# Redesigning a minibinder for a PIN domain-containing protein

The target was a PIN domain-containing protein from Pseudomonadota.

Target sequence, possibly one domain of the protein: MNAPLFVDTGVLLSSVDDRDPVRQSRAREWLALCWNTRRGRISSQVLNELYHNAVACFPGPQTLHLVRAQVRRLRVWQPPHLDAYVVDGAWDLQDRYGLSYWNALIVASAHQQGCRHVLGDVLPHGQRYDAVRAVNPFLLAPDELESLE

Starting minibinder: MKEYKPITAKEVVKFFEKVLDDYELDEDMSEEEIFDEVDKLFDLAAEEFVYERFGLDPDDEEEEADIKYLAAQYEGIMVWNEVLKLVRKKLGR

A model of the two together, with the target as the first chain:
Amino acid sequence: MNAPLFVDTGVLLSSVDDRDPVRQSRAREWLALCWNTRRGRISSQVLNELYHNAVACFPGPQTLHLVRAQVRRLRVWQPPHLDAYVVDGAWDLQDRYGLSYWNALIVASAHQQGCRHVLGDVLPHGQRYDAVRAVNPFLLAPDELESLE
Amino acid sequence: MKEYKPITAKEVVKFFEKVLDDYELDEDMSEEEIFDEVDKLFDLAAEEFVYERFGLDPDDEEEEADIKYLAAQYEGIMVWNEVLKLVRKKLGR
């Protein structure tokens, strides 16, 4: 299975959160899969949320520096900006699935990039949104992804 | 398209230990300047590590893209913190 995997902000945040080493380790396992296989995808929304939430949760000059460096390095994944097609798709998803707008934008961007999965823990694990399925990385290990279909 | 054997964090740290052996650091740097210096070390050295490790040509357009991707992959937050520790050790701080 070579379809791209959309990585929601919570995975990136958990990967650097020393307060929960179990979640951190699992997030890092999923990110290693994404990096090693070149299947990782994000959007400009995810990068903005990463910066905003990381500096709010872990204040300090070292955190500021580290998070800015991470945002810059994730640019190699070529995150798209949110364009009119993604916004229209998000409205359609809201109407059909009752998603919050920000979550609808995540799913719409995943769809735009050809992803079959969104990795994150804010959507119900296993829920399908058209061709995109939510996967909670804290409930499923990377080597179990193919069992999910 | 090319598959590369994964680089370990330990390999990256060992590479930066060698870089730091001959690297001049300003003993009077502020904490923020130390952070900037770690970034500068990555900017100067991480792509070089990658293209030497895998025998890639940084002037070839396709291989340059792979060099940048691999360098970004291994410049993650955890390796950055380890290089910061090496810089602090060299400064005695």

Every structure here was predicted, and every outcome came from comparing those computed interfaces, with nothing measured in the lab.

## M78D

The first candidate put aspartate in place of M78, a residue in the binder's fourth helix that rested against the target's R28. Computed binding went up, and this became the best design so far.

D78 formed a salt bridge with R28. A negative carboxylate probably suited the positively charged arginine better than a greasy methionine had.

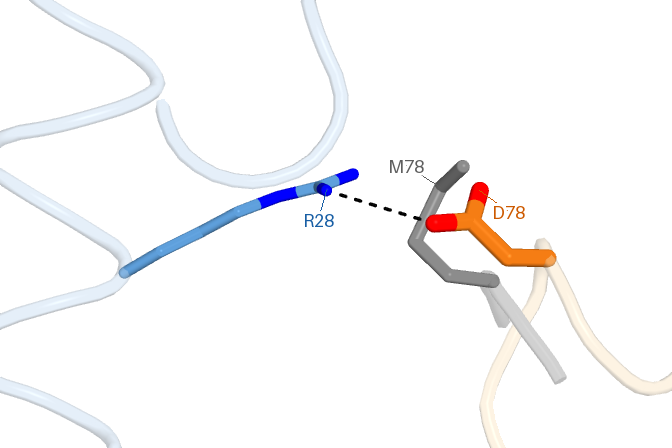
M78D beside the target's R28, with the old side chain in gray, the new one in orange and target residues in blue. In every panel, a dashed line is a polar contact in that particular model; the discussion ignores those that don't recur across predictions.

## D36S

In the binder's second helix, D36 only grazed the target's H65. Replacing it with serine left the ranking about the same, so aspartate stayed.

Serine made equally little contact, which suggested that neither side chain contributed much in this design.

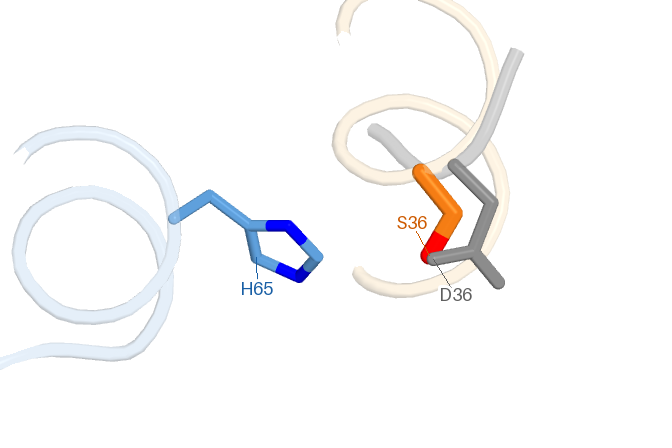
D36S near the target's H65.

## Q73H

Histidine was tried at Q73 in the binder's third helix. The glutamine lay against the target's W35 and hydrogen-bonded to its N36, with a further backbone hydrogen bond to the target's R73. The candidate ranked worse and was dropped.

H73 still met W35, but both hydrogen bonds were gone. Its rigid ring may have fitted less easily than glutamine's flexible chain.

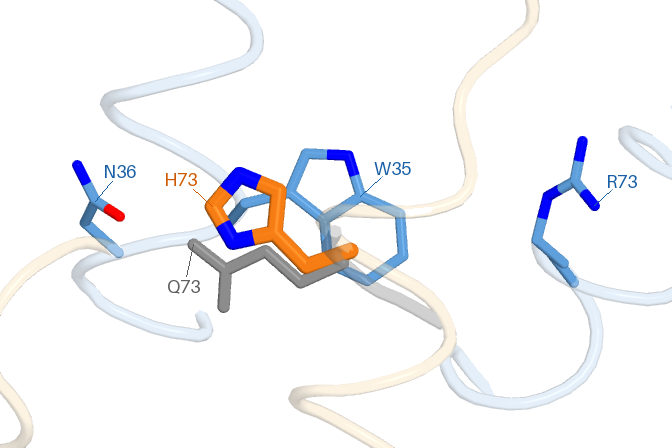
Q73H with the target's W35, N36 and R73.

## G76S

The binder's G76, a loop residue that brushed the target's Q70 and R73, became serine. Computed binding hardly moved, and glycine was retained.

S76 stayed at the fringe. Elsewhere, the binder's D39 gained a salt bridge to the target's R72 and its E75 a backbone hydrogen bond to the target's Q70, while its W80 left the target's Q62. These shifts may have offset one another.

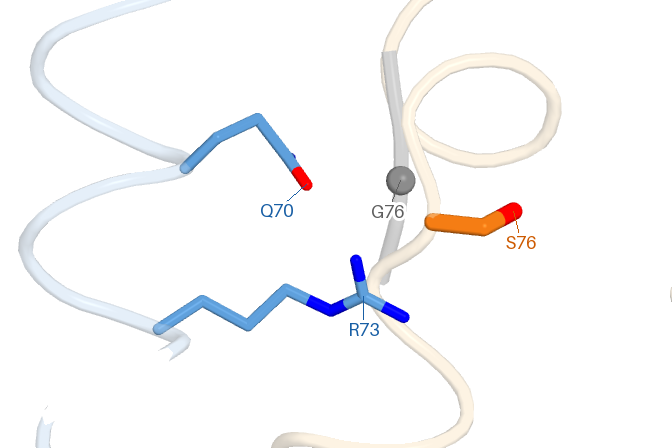
G76S next to the target's Q70 and R73.

## D66W

D66, in the binder's third helix, formed a salt bridge with the target's R38. With tryptophan in its place, the candidate ranked far worse and was discarded.

The binder could no longer be placed on the target with confidence, so there were no new contacts to interpret. Lost charge and added bulk were both plausible causes.

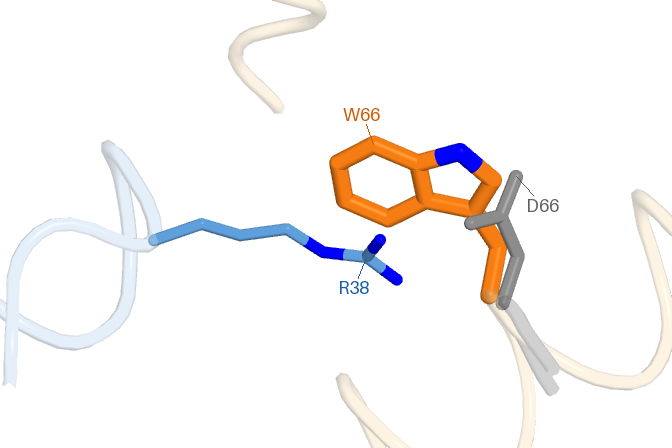
D66W and the target's R38.

## Q73M

Methionine next replaced the binder's Q73, which contacted W35, N36 and R73 on the target. The ranking held roughly level, and the replacement was not adopted.

M73 preserved the packing against W35 and the backbone hydrogen bond to R73, but lacked the bond to N36. That bond therefore seemed dispensable when a neutral, flexible chain of similar length filled the space.

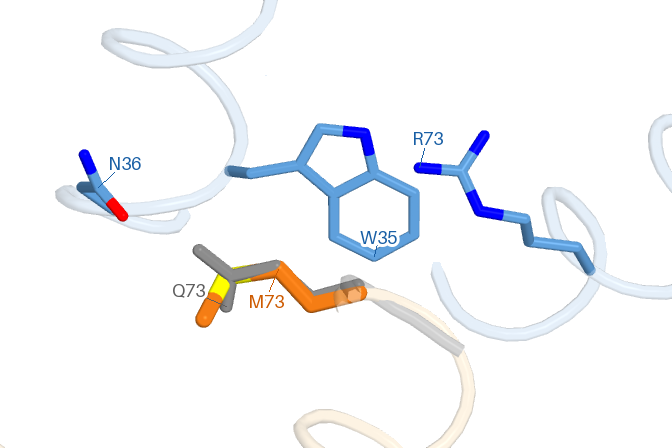
Q73M among the target's W35, N36 and R73.

## D66S

This candidate swapped the binder's D66, the salt-bridge partner of the target's R38, for serine. Computed binding went down, so D66 remained.

S66 scarcely reached R38. Since even a small replacement carried a cost, the charge pair itself probably mattered, and tryptophan's size may have added a second penalty.

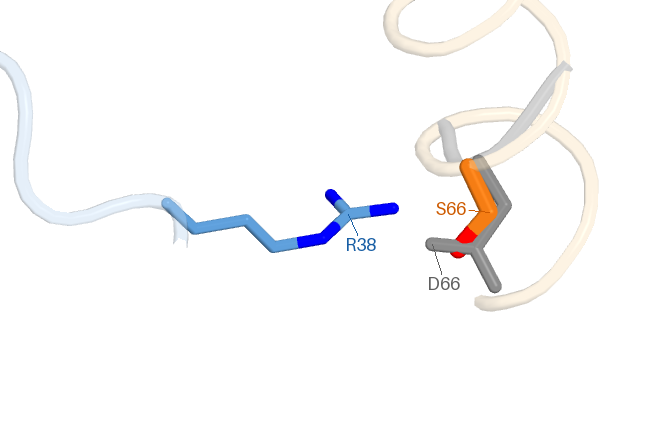
D66S beside the target's R38.

## Q73W

Tryptophan took the place of the binder's Q73, against the target's W35, N36 and R73. The result ranked far worse and was set aside.

W73 pressed against the target's A32, W35 and N36 but made neither of glutamine's hydrogen bonds. The binder's neighboring A72 also lost its backbone hydrogen bond to the target's R73. The large ring likely kept this end of the helix from settling closely.

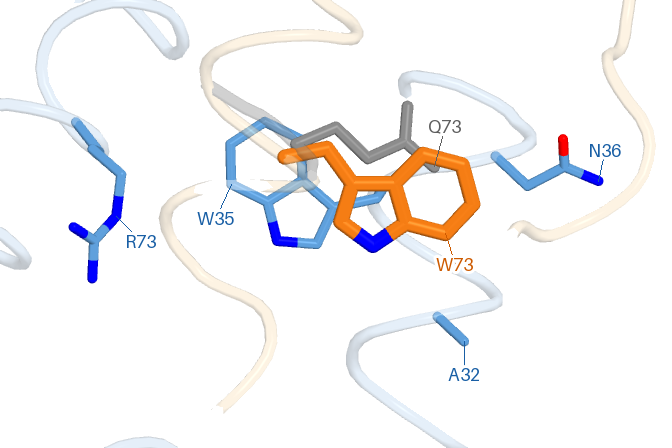
Q73W with the target's A32, W35, N36 and R73.

## N81D

N81, in the binder's fourth helix, hydrogen-bonded to the target's Q62. Changing it to the similarly shaped aspartate sent computed binding sharply down, and asparagine was kept.

D81 still bonded to Q62, but other contacts disappeared: the binder's F35, E75 and I77 lost their links to the target's Q62, R73 and V16, respectively. The added charge, or the loss of asparagine's hydrogen-bond donor, may have unsettled the wider interface.

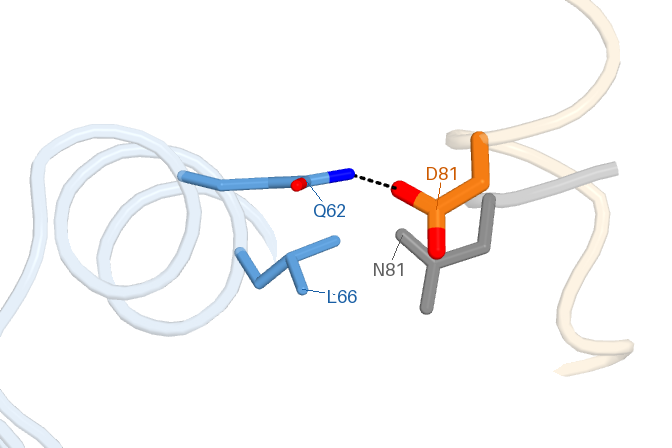
N81D near the target's Q62 and L66.

## E75Q

The binder's loop residue E75, which made a backbone hydrogen bond to the target's R73, was replaced with glutamine. This candidate ranked better and became the best design so far, carrying both M78D and E75Q.

Q75 made its backbone hydrogen bond to the target's Q70 instead. In the binder's second helix, D36 gained a hydrogen bond to the target's H65, and D39 a salt bridge to the target's R72. Removing the charge may have subtly reseated the binder, although similar contacts had appeared with G76S without a benefit.

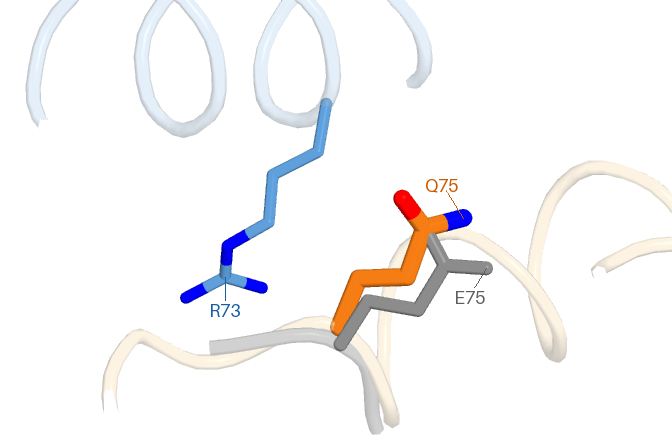
E75Q beside the target's R73.

## G76N

Asparagine was tried at the binder's G76, still in only glancing contact with the target's Q70 and R73. Computed binding was essentially unchanged, so glycine stayed.

The new side chain engaged those residues no more closely. The salt bridge from the binder's D39 to the target's R72 vanished, hinting that it was not decisive alone.

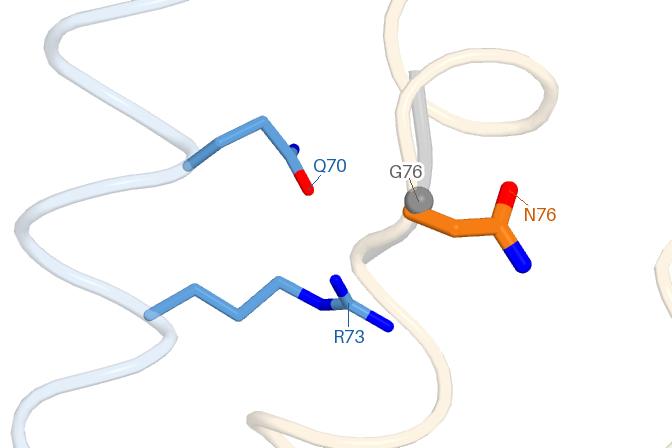
G76N near the target's Q70 and R73.

## Q73E

In the best design so far, the binder's Q73 leaned on the target's W35 and hydrogen-bonded to its N36. A candidate with glutamate there ranked far worse and went no further.

E73 kept only the W35 contact. The binder's Y69 picked up the target's W77, but its F35 and D39 both let go of the target's H65, and D39 lost the target's R72 too. Glutamate is almost the same shape as glutamine, and methionine had managed without the N36 bond, so the negative charge was the likely problem.

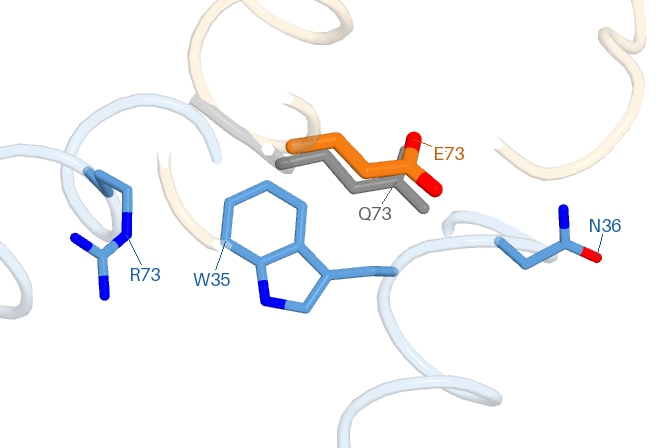
Q73E with the target's W35, N36 and R73.

## F35T

F35, in the binder's second helix, nestled against the target's P61, Q62 and H65. When it became threonine, computed binding went down steeply, and the replacement was rejected.

T35 found no lasting contact, and the binder shifted position. Its P6 now met the target's N36, but its D36 and D39 lost their bonds to the target's H65, and D39 its salt bridge to the target's R72. The phenyl ring had probably anchored this helix.

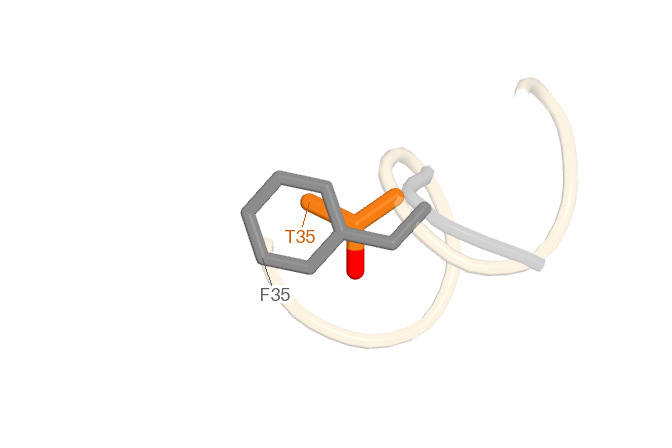
F35T with the old binder laid onto the new pose, and no target residue close enough to be drawn.

## D66W alongside Q75

Tryptophan again replaced the binder's D66, partner of the target's R38, this time in the design containing Q75. It ranked far worse here as well and was dropped.

As before, no reliable arrangement of the two proteins emerged. The altered loop apparently could not make up for trading a salt bridge for a bulky ring.

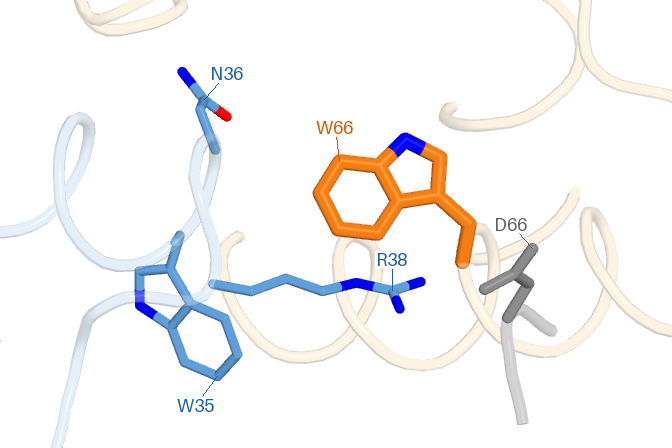
D66W with the target's W35, N36 and R38.

## D78W

The binder's D78, paired with the target's R28 since the first candidate, was changed to tryptophan. Computed binding fell a long way, so aspartate stayed.

The predicted complex was too uncertain to read contacts from. Taken with the original methionine, the result suggested that this site favored a compact, negative partner for R28 over a larger hydrophobic one.

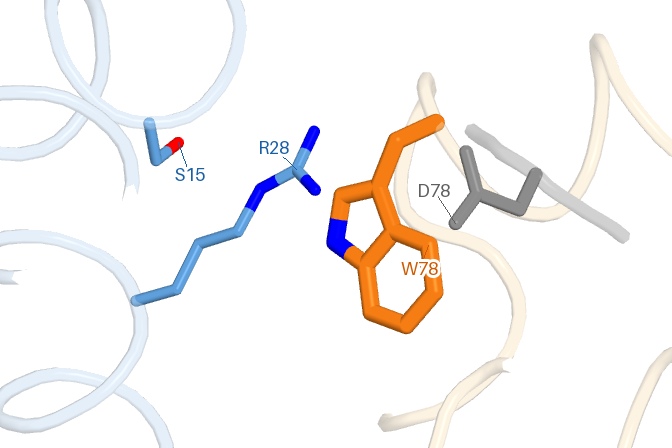
D78W near the target's S15 and R28.

## F35S

Serine replaced the binder's F35, removing the ring that lay across the target's P61, Q62 and H65. The candidate ranked worse and was not kept.

S35 had no stable partner, and the binder moved. Its P6 and Y69 gained contacts with the target's N36 and W77, while its D36, D39 and A72 lost bonds to the target's H65, R72 and R73. This again pointed to F35 as an anchor, though the contacts did not clearly explain why serine cost less than threonine.

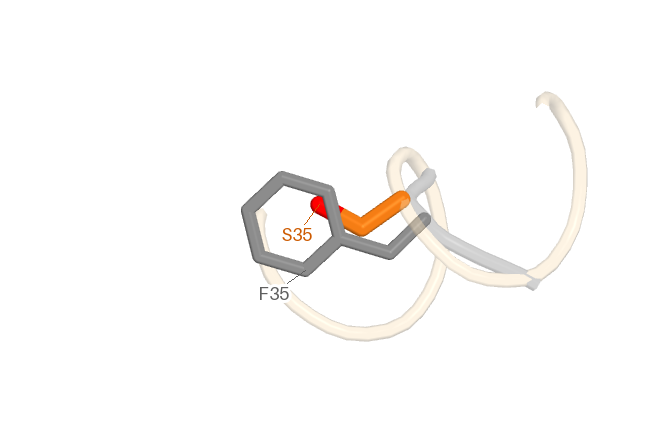
F35S with the old binder overlaid on the new pose, and no target residue near enough to be drawn.

## G76S alongside Q75

Serine was tried again at the binder's G76, which skimmed the target's Q70 and R73, now with glutamine as its neighbor. Computed binding went up, making this the best design so far.

S76 still made only faint contact, so the contacts did not explain the gain. The same replacement had been neutral next to E75, which suggested that its effect depended on the surrounding loop.

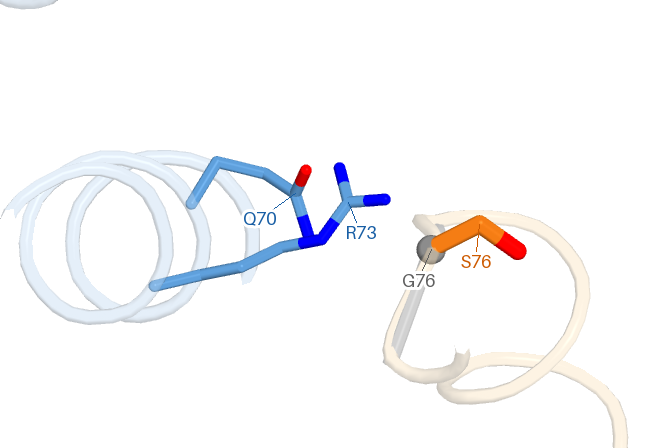
G76S in the Q75 design, beside the target's Q70 and R73.

## F42Y

F42, in the binder's second helix, had no consistent contact with the target. Replacing it with tyrosine, which adds a hydroxyl group, gave a candidate that ranked worse, and phenylalanine was retained.

Y42 just reached the target's A69, and the binder's W80 regained the target's Q62. However, the binder's Q75 and I77 both lost their hold on the target's Q70. Accommodating the hydroxyl may have disturbed that stretch.

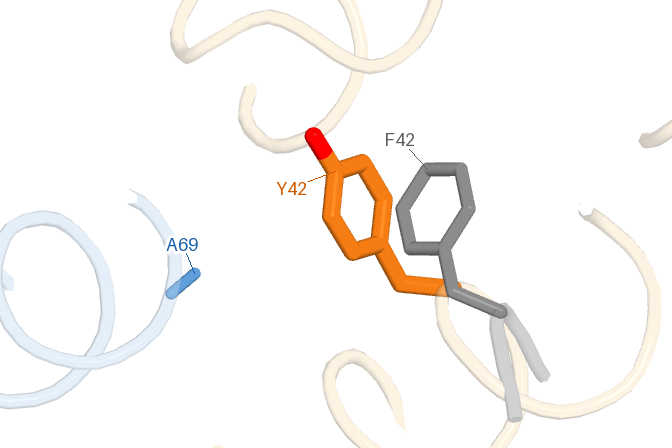
F42Y near the target's A69.

## The design with M78D, E75Q and G76S

The best design overall carried these three replacements. It ranked far better than the starting minibinder, and its interface was predicted with confidence.

Final sequence: MKEYKPITAKEVVKFFEKVLDDYELDEDMSEEEIFDEVDKLFDLAAEEFVYERFGLDPDDEEEEADIKYLAAQYQSIDVWNEVLKLVRKKLGR

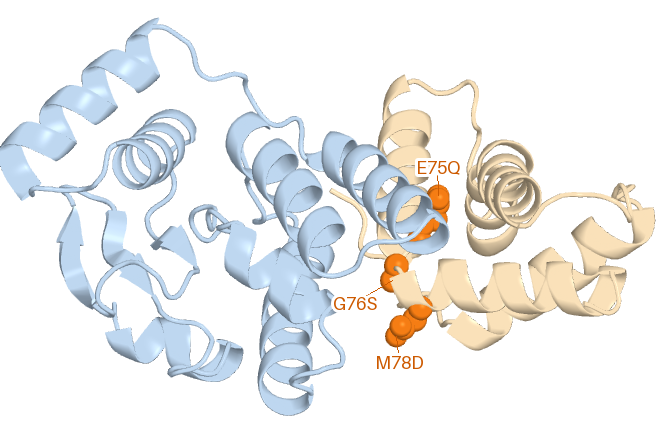
The whole final complex, with the target in pale blue, the binder in pale orange and side chains that differ from the start as orange spheres.

## What this target wanted from a binder

The predictions favored aspartates at binder positions 66 and 78, facing the target's R38 and R28, and a phenyl ring at position 35 against the target's P61, Q62 and H65. At binder position 73, they preferred a neutral, flexible chain, glutamine or methionine, lying on the target's W35. In the binder's loop, they favored Q75, with S76 helping once Q75 was present.

The binder's N81 supplied a neutral amide for the target's Q62. Its Y69 and A72 covered the target's W35 and V76, and its I77 and W80 met the target's L66, though those four binder positions were never varied.

The predictions argued against tryptophan at binder positions 66, 73 and 78, negative charge at 73 or 81, histidine at 73, small polar residues at 35, serine at 66 and tyrosine at 42.